# Mutating a minibinder against a nuclear transport factor 2 family protein

Target, from Actinomycetota: MSDDAAREARVRELEDRQQIRDLVLRYREELDRRDLAAYAALFAADGTWEGRTGSARTPAGIQAMLEERLAPNPPAPGPTTTHLVTEPRITVTGDTATGFCLWSLIGRSAADTPEILLVGHYDDEYVREDGEWKFARRVAAVDIPQQ

Starting binder, 86 residues: MVRLKNGTEIRFFPYRDDEGNVRFLQVAIKTPDGARSSADFQPSDPGTGRFTEEDLKRIYEFVKKKVPEEVLSEEAFLELLREVLK

Backbone model:
Amino acid sequence: MSDDAAREARVRELEDRQQIRDLVLRYREELDRRDLAAYAALFAADGTWEGRTGSARTPAGIQAMLEERLAPNPPAPGPTTTHLVTEPRITVTGDTATGFCLWSLIGRSAADTPEILLVGHYDDEYVREDGEWKFARRVAAVDIPQQ
Amino acid sequence: MVRLKNGTEIRFFPYRDDEGNVRFLQVAIKTPDGARSSADFQPSDPGTGRFTEEDLKRIYEFVKKKVPEEVLSEEAFLELLREVLK
């Protein structure tokens, strides 16, 4: 491998890691904004989402699952919950990658103070699809409270 | 978890504050053919932080779409839900 090719490979890997970090942050952003089409577009064509309340496959299936899950919420002046996430630990292998991070769900108390409602973790698989990193699989686990 | 006569399973995931009030409820349904549905619910009045009777009826409207009334009536479901929310 030439010196230029090796340098280009190292730059590409750093860019991949940054793009995957951005993907993880966009997941949280789009979910909390309730832009469910943009959220679903973060998943690969055969991507999956799995959680304790169910699972879905494909962007269309994932969007439909969340539209059903979130539709009954009463109107509010703004978001009543928000997700916080940690920096993901990422391992890149060519056009695929794995990741892990913690998340928490923050709610609003009756006294208008922040409440930690849930703590959990994501186990992720990512894939490069048409030049973009996407979720191939995200498993959302709740660690606290224990089920 | 509640298992109904037709094999449908309903699971409740309440998220309680320090005073024990349910602030957020997830309801998950699995029908006998393996289909899974879920919905998230919050109290309509954020100031009290408690589900109202109208909120409970709204939860039943979701359940009714997945579970026939002859299997689980509104009255039976609301009674069950009041126990879950205690």

The target site includes a loop carrying Arg52 and Thr53, a helix bearing Glu68 and Arg69, and strands presenting Arg108, Glu115, Leu117 and Leu118. All structures and binding outcomes here come from computation, not measurement. Each step mutates the reference, meaning the best binder so far, and is compared with it.

## Step 1: D40Q and K66Q

Q: What follows when D40Q in strand 4 and K66Q in helix 1 each remove a charge?

A: The design ranks far worse. Binder Asp40 had a backbone hydrogen bond with target Arg69, and Lys66 a salt bridge with target Glu68. The variant cannot be placed reliably. Glutamine could keep a backbone bond but not a salt bridge, which casts suspicion on K66Q.

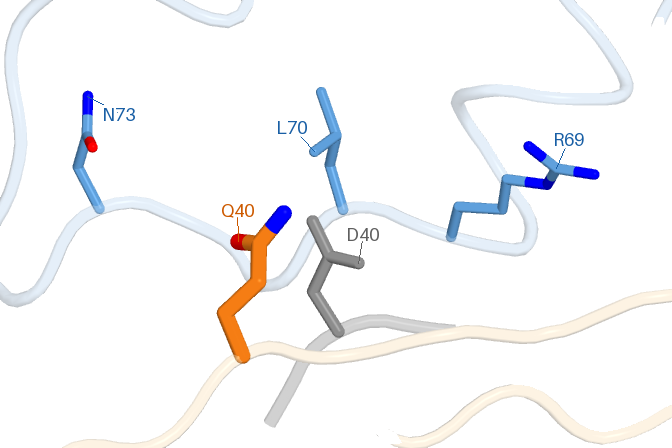
D40Q near target Arg69, Leu70 and Asn73, with the old side chain gray, the new one orange and target residues blue. Here and below, any dashes link polar atoms that lie close in one sampled model; the text counts only contacts that most of the models share.

## Step 2: D18A and T52S

Q: Do two smaller loop side chains, from D18A and T52S, matter?

A: Predicted affinity is higher, and this becomes the reference. Neither position contacts the target consistently, before or after. Elsewhere, binder Arg23 gains contact with target Leu117, while Gln26 and Arg36 lose their links to target Arg52 and Gly54. These shifts do not clearly explain the gain.

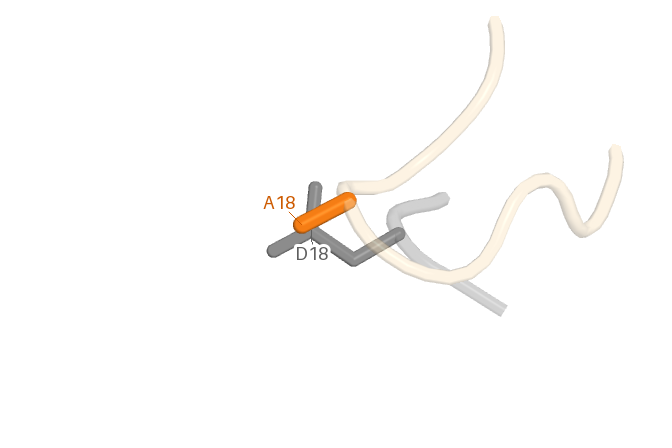
D18A, with no target residue close enough to draw.

## Step 3: D17K and R23E

Q: How does the binder take two charge reversals, D17K in a loop and R23E in strand 3?

A: It is predicted to bind far more weakly, and no dependable complex emerges. Binder Arg23 had bonded to the backbone of target Arg108 and paired with target Glu115. Glutamate there probably repels Glu115, outweighing any relief from removing the binder's nearby Asp17.

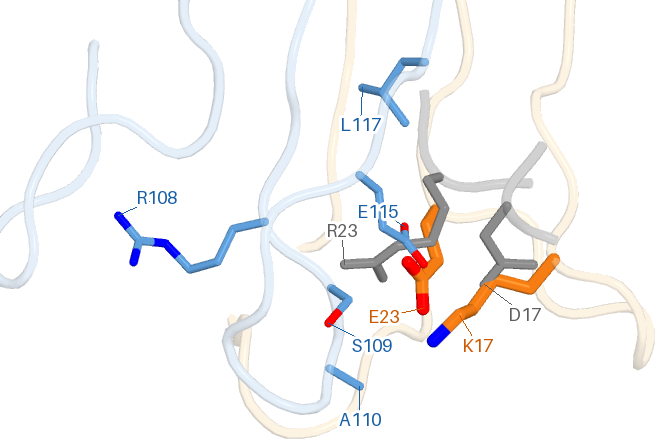
R23E and D17K beside target Arg108, Glu115 and Leu117.

## Step 4: P14L and S38G

Q: What comes of P14L in strand 2 with S38G in strand 4?

A: The ranking is about the same, so the reference stays. Binder Leu14 gains a backbone hydrogen bond to target Gln147, while Gly38 only grazes target Thr53, where serine had rested. Gains and losses may cancel.

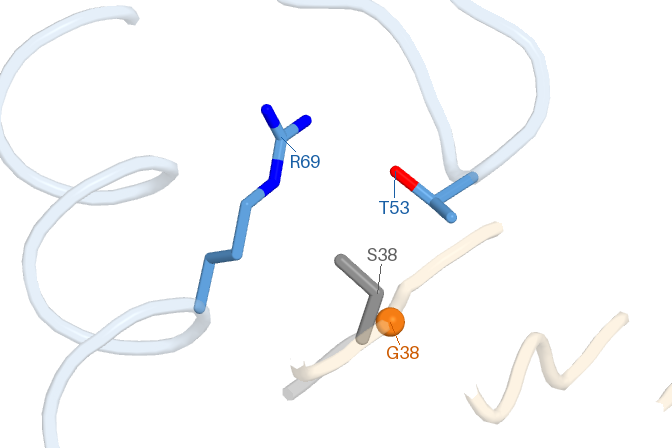
S38G beside target Thr53 and Arg69.

## Step 5: D40Q and Q42S

Q: How does D40Q fare alongside the loop mutation Q42S?

A: The modelled interface deteriorates. Binder Gln40 keeps the backbone bond to target Arg69 but loses aspartate's salt bridge to it. Ser42, apparently too short, lacks glutamine's hydrogen bond to target Thr80. Either loss could be responsible.

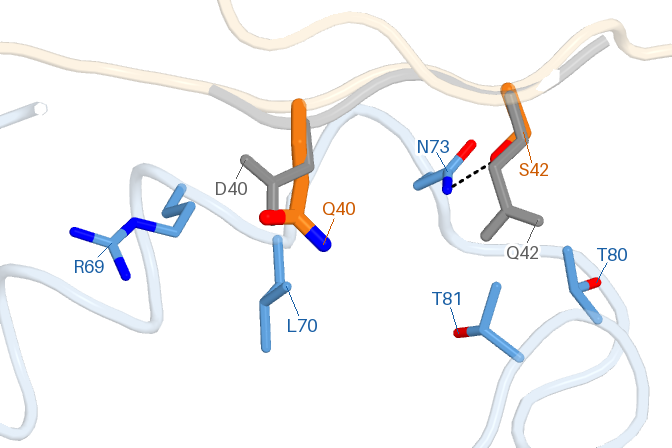
D40Q and Q42S near target Arg69, Asn73 and Thr80.

## Step 6: S38A and Q42E

Q: What if S38A and Q42E change chemistry while roughly preserving size?

A: Predicted affinity is essentially unchanged, and neither is kept. Binder Ala38 still rests on target Thr53, and Glu42 still bonds to target Thr80, suggesting that size and reach matter most here.

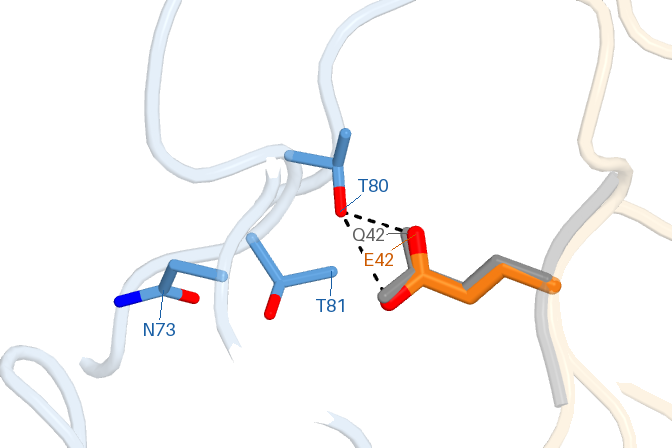
Q42E beside target Asn73, Thr80 and Thr81.

## Step 7: Y15M and S38H

Q: Y15M removes a ring from strand 2 and S38H adds one to strand 4. What results?

A: The variant ranks far worse. Binder Met15 lacks tyrosine's hydrogen bond to target Arg52 and its contact with target Leu117. His38 bonds to target Thr53 and reaches target Gly54, Met65 and Arg69, so extra contacts need not mean a better design.

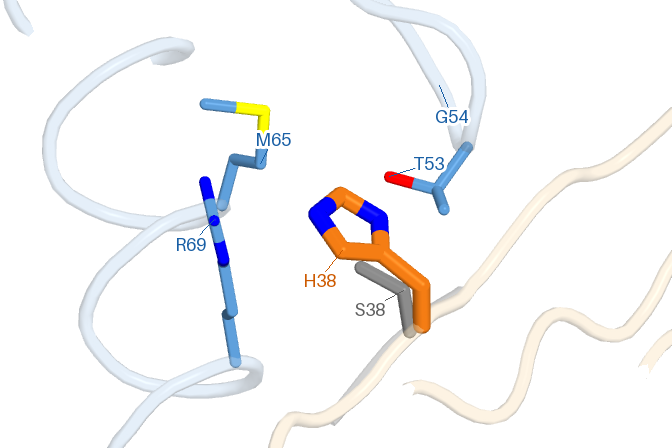
S38H among target Thr53, Gly54, Met65 and Arg69.

## Step 8: S38L and K66R

Q: What about larger side chains from S38L and the charge-preserving K66R?

A: Predicted affinity is far lower, and the binding arrangement becomes uncertain. Leucine may crowd target Thr53 where serine fitted, or arginine may fail to reproduce lysine's pairing with target Glu68.

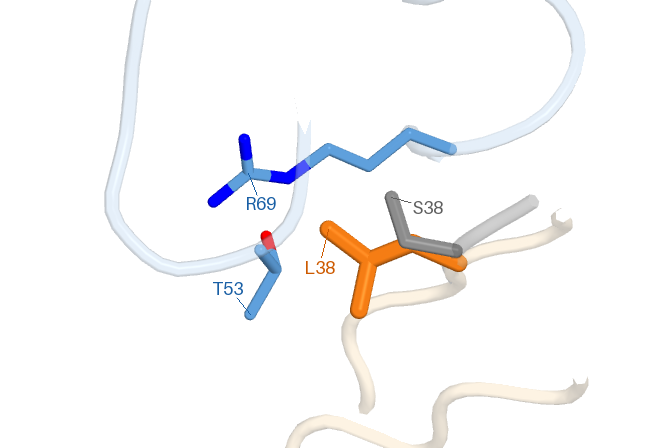
S38L near target Thr53 and Arg69.

## Step 9: F12K and F13L

Q: How does strand 2 respond when F12K and F13L replace adjacent aromatics?

A: The pair is predicted to destabilize the complex greatly, leaving no trustworthy placement. Binder Phe13 had lain against target Arg52 and Thr53, whereas Phe12 only brushed target Gln147. Losing Phe13 seems the likelier cause, though it is not isolated.

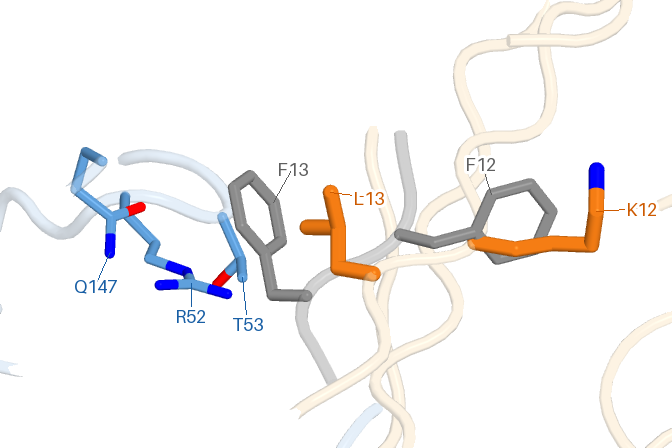
F13L and F12K near target Arg52, Thr53 and Gln147.

## Step 10: Q26E and G49E

Q: What do two new acids do, from Q26E in strand 3 and G49E in a loop?

A: The design ranks worse. Binder Gln26 simply leaned on target Thr53; Glu26 adds a hydrogen bond to it and salt bridges to target Arg52 and Arg69. Glu49 meets target Ala110 more fully than glycine did. The contacts look favorable, but stripping water from a charge may cost more than they repay.

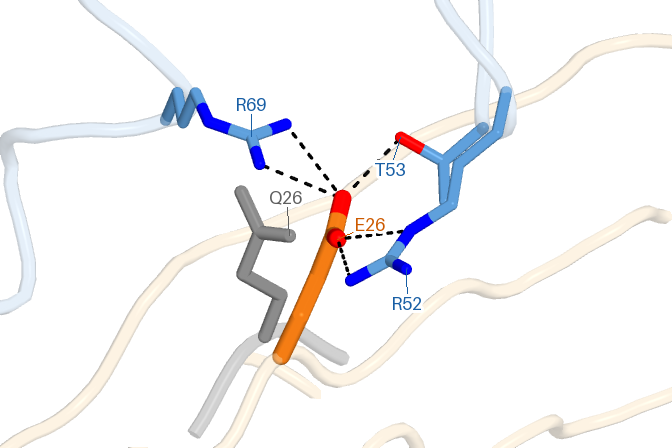
Q26E among target Arg52, Thr53 and Arg69.

## Step 11: R16A and R23H

Q: What happens when R16A and R23H replace arginines in strands 2 and 3?

A: Much weaker binding is predicted. Binder His23 still touches target Leu117 but loses the links to target Arg108, Ser109 and Glu115. Binder Arg16 had only skimmed Leu117, so position 23 probably matters more.

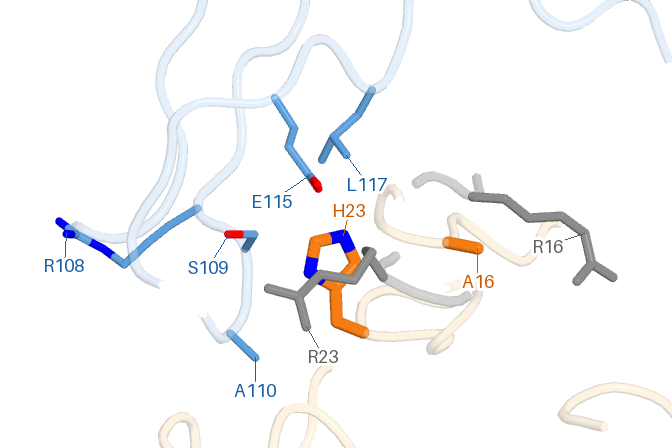
R23H and R16A near target Arg108, Glu115 and Leu117.

## Step 12: P14V and F24L

Q: How do branched side chains from P14V and F24L suit strands 2 and 3?

A: The design is predicted to bind more tightly and becomes the reference. Binder Val14 makes a backbone hydrogen bond to target Gln147, plausibly because it has the amide hydrogen that proline lacks. Leu24 touches target Leu105 more lightly than phenylalanine did. Leu14 made that bond in step 4 without a net gain, so neither mutation earns sole credit.

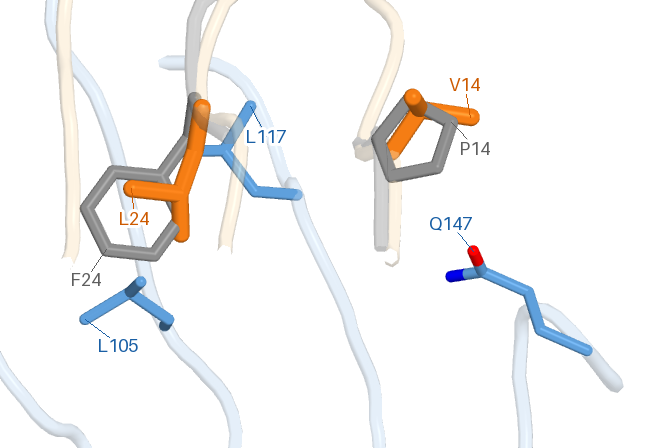
P14V and F24L near target Leu105, Leu117 and Gln147.

## Step 13: Q26E and S38G

Q: Where does Q26E lead when paired with S38G?

A: Predicted affinity is lower. Binder Glu26 again bridges target Arg52 and Arg69, but binder Tyr15 loses its bond to Arg52, and Gly38 largely leaves target Thr53. The new salt bridges apparently do not compensate.

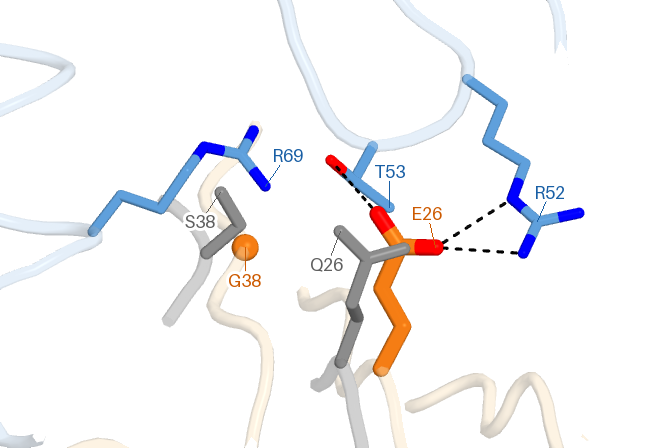
Q26E and S38G beside target Arg52, Thr53 and Arg69.

## Step 14: Q42E and K66Y

Q: What is the effect of Q42E with an aromatic in helix 1, from K66Y?

A: The result ranks far worse, with no reliable docked structure. Binder Gln42 had bonded to target Asn73 and Thr80, and Lys66 had paired with target Glu68. Since Q42E was tolerated in step 6, losing lysine is the likelier cause.

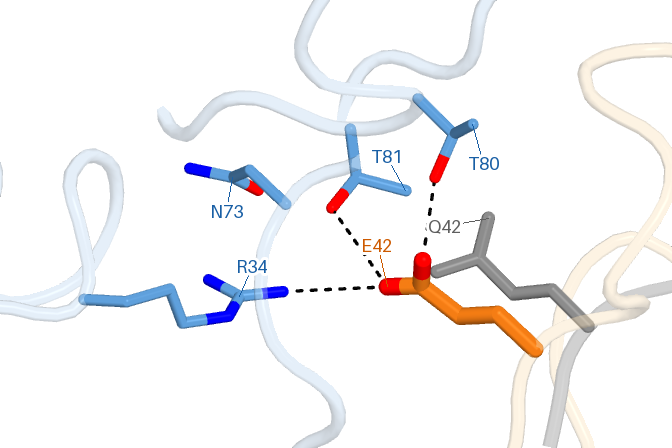
Q42E near target Arg34, Asn73, Thr80 and Thr81.

## Step 15: Q26E and R36K

Q: How does Q26E do with the conservative R36K in strand 4?

A: The mutations are predicted to destabilize the complex. Binder position 36 stays marginal, beside target Gly54, and Glu26 forms the same salt bridges. Q26E has now ranked worse with three different partners, which suggests the glutamate itself is unfavorable.

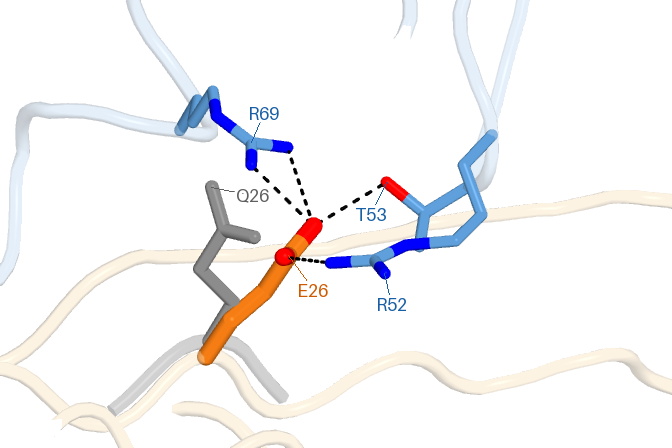
Q26E facing target Arg52, Thr53 and Arg69.

## Step 16: R23M and A28S

Q: What if strand 3 loses a charge through R23M and gains a hydroxyl through A28S?

A: The binder is predicted to bind more weakly. Its Met23 lies along target Gly107 to Ser109, Glu115 and Leu117, without arginine's hydrogen bond or salt bridge. Ser28 bonds to the backbone of target Thr53, a residue alanine merely touched. Nonpolar contact seems an incomplete substitute for arginine's polar links.

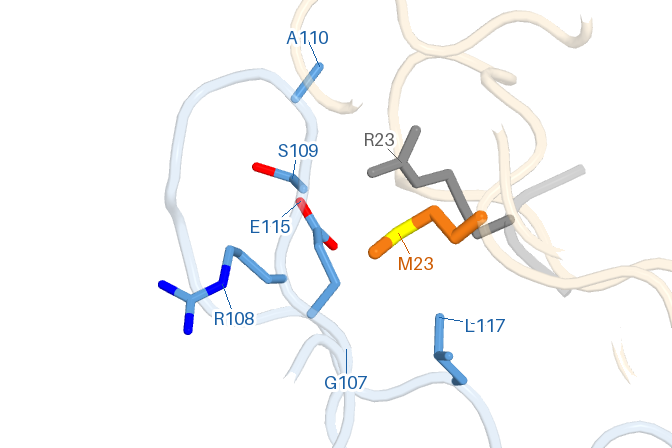
R23M beside target Gly107, Arg108, Ser109, Glu115 and Leu117.

## Step 17: Y15M and A39W

Q: What does Y15M yield together with A39W in strand 4?

A: Predicted affinity is much lower, and no convincing complex forms. Binder Tyr15 had bonded to target Arg52 and nestled against target Leu117, Leu118 and Pro145, while Ala39 sat against target Pro72. The missing tyrosine, the bulky tryptophan or both could be responsible.

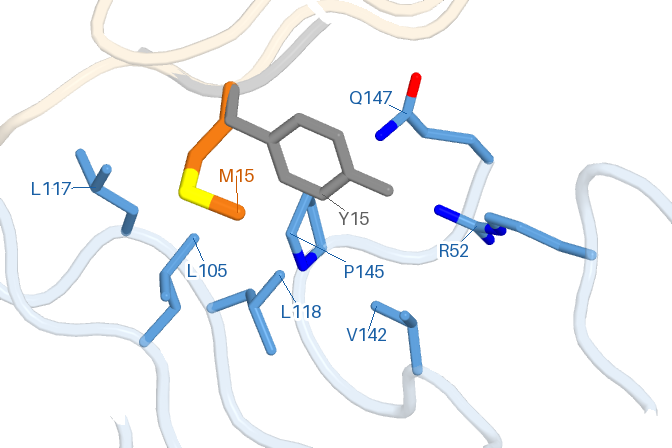
Y15M, overlaid on the earlier design's pose, near target Arg52, Leu117, Leu118 and Pro145.

## Step 18: F13E and F62Y

Q: How do more polar residues fare, from F13E in strand 2 and F62Y in helix 1?

A: The modelled interface deteriorates sharply. Binder Glu13 forms a salt bridge with target Arg52 but gives up target Thr53 and Gln147, and neighboring Val14 and Tyr15 lose their hydrogen bonds. Position 62 shifts from target Glu68 to Pro72. The Phe13 ring may help seat strand 2.

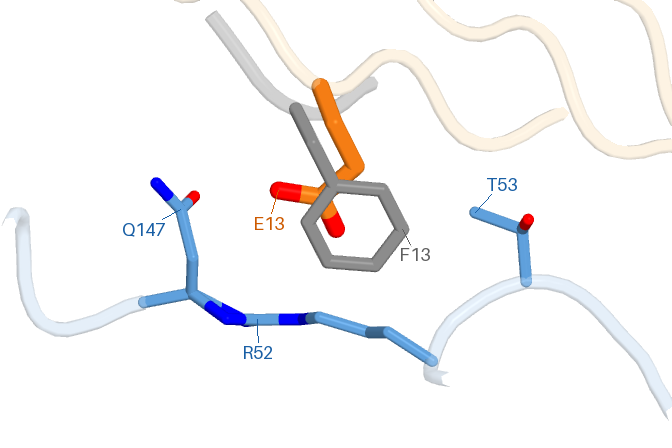
F13E beside target Arg52, Thr53 and Gln147.

## Step 19: S38A and K66A

Q: What follows from two alanines, S38A and K66A?

A: The design ranks far worse. Binder Ala66 loses the salt bridge to target Glu68, Phe62 also leaves that residue, and Ala38 scarcely reaches target Thr53. S38A was tolerated in step 6, so the evidence points toward K66A.

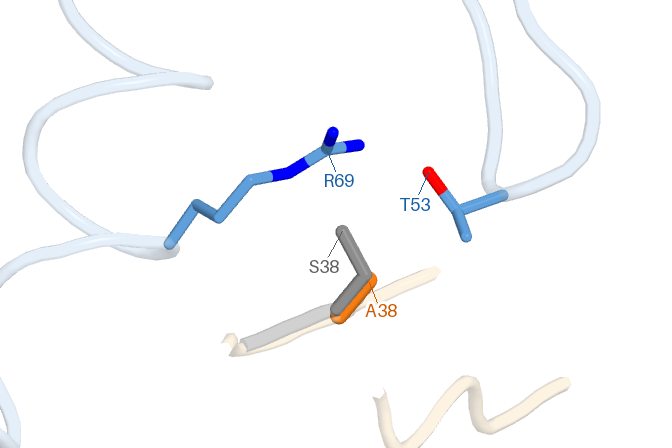
S38A near target Thr53 and Arg69.

## The resulting design

The best design, from step 12, carries P14V, D18A, F24L and T52S. It ranks far better than the start, and its interface is predicted with confidence.

Final binder: MVRLKNGTEIRFFVYRDAEGNVRLLQVAIKTPDGARSSADFQPSDPGTGRFSEEDLKRIYEFVKKKVPEEVLSEEAFLELLREVLK

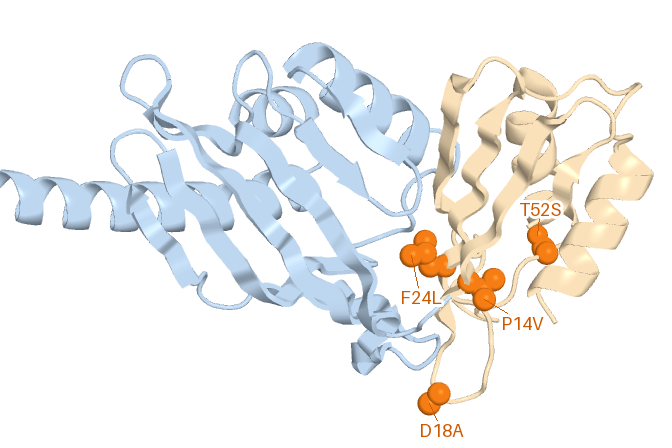
The final complex, with the target pale blue, the binder pale orange and side chains that differ from the start as orange spheres.

## What this target wants

Because mutations came in pairs, preferences at single positions are inferences. The predictions favor two positive anchors on the binder: Arg23, reaching target Glu115 and the Arg108 backbone, and Lys66, pairing with target Glu68. They also favor aromatic Phe13 and Tyr15 around target Arg52. Every variant replacing one of these four ranks worse.

In and just beyond strand 4, the models prefer a small residue at binder position 38, aspartate at 40 against target Arg69, and glutamine or glutamate at 42 to reach target Thr80. Binder Val14 with Leu24, and Ala18 with Ser52, are favored as pairs.

The predictions argue against glutamate at binder position 26, despite its salt bridges, and more tentatively against bulk at 38 or 39.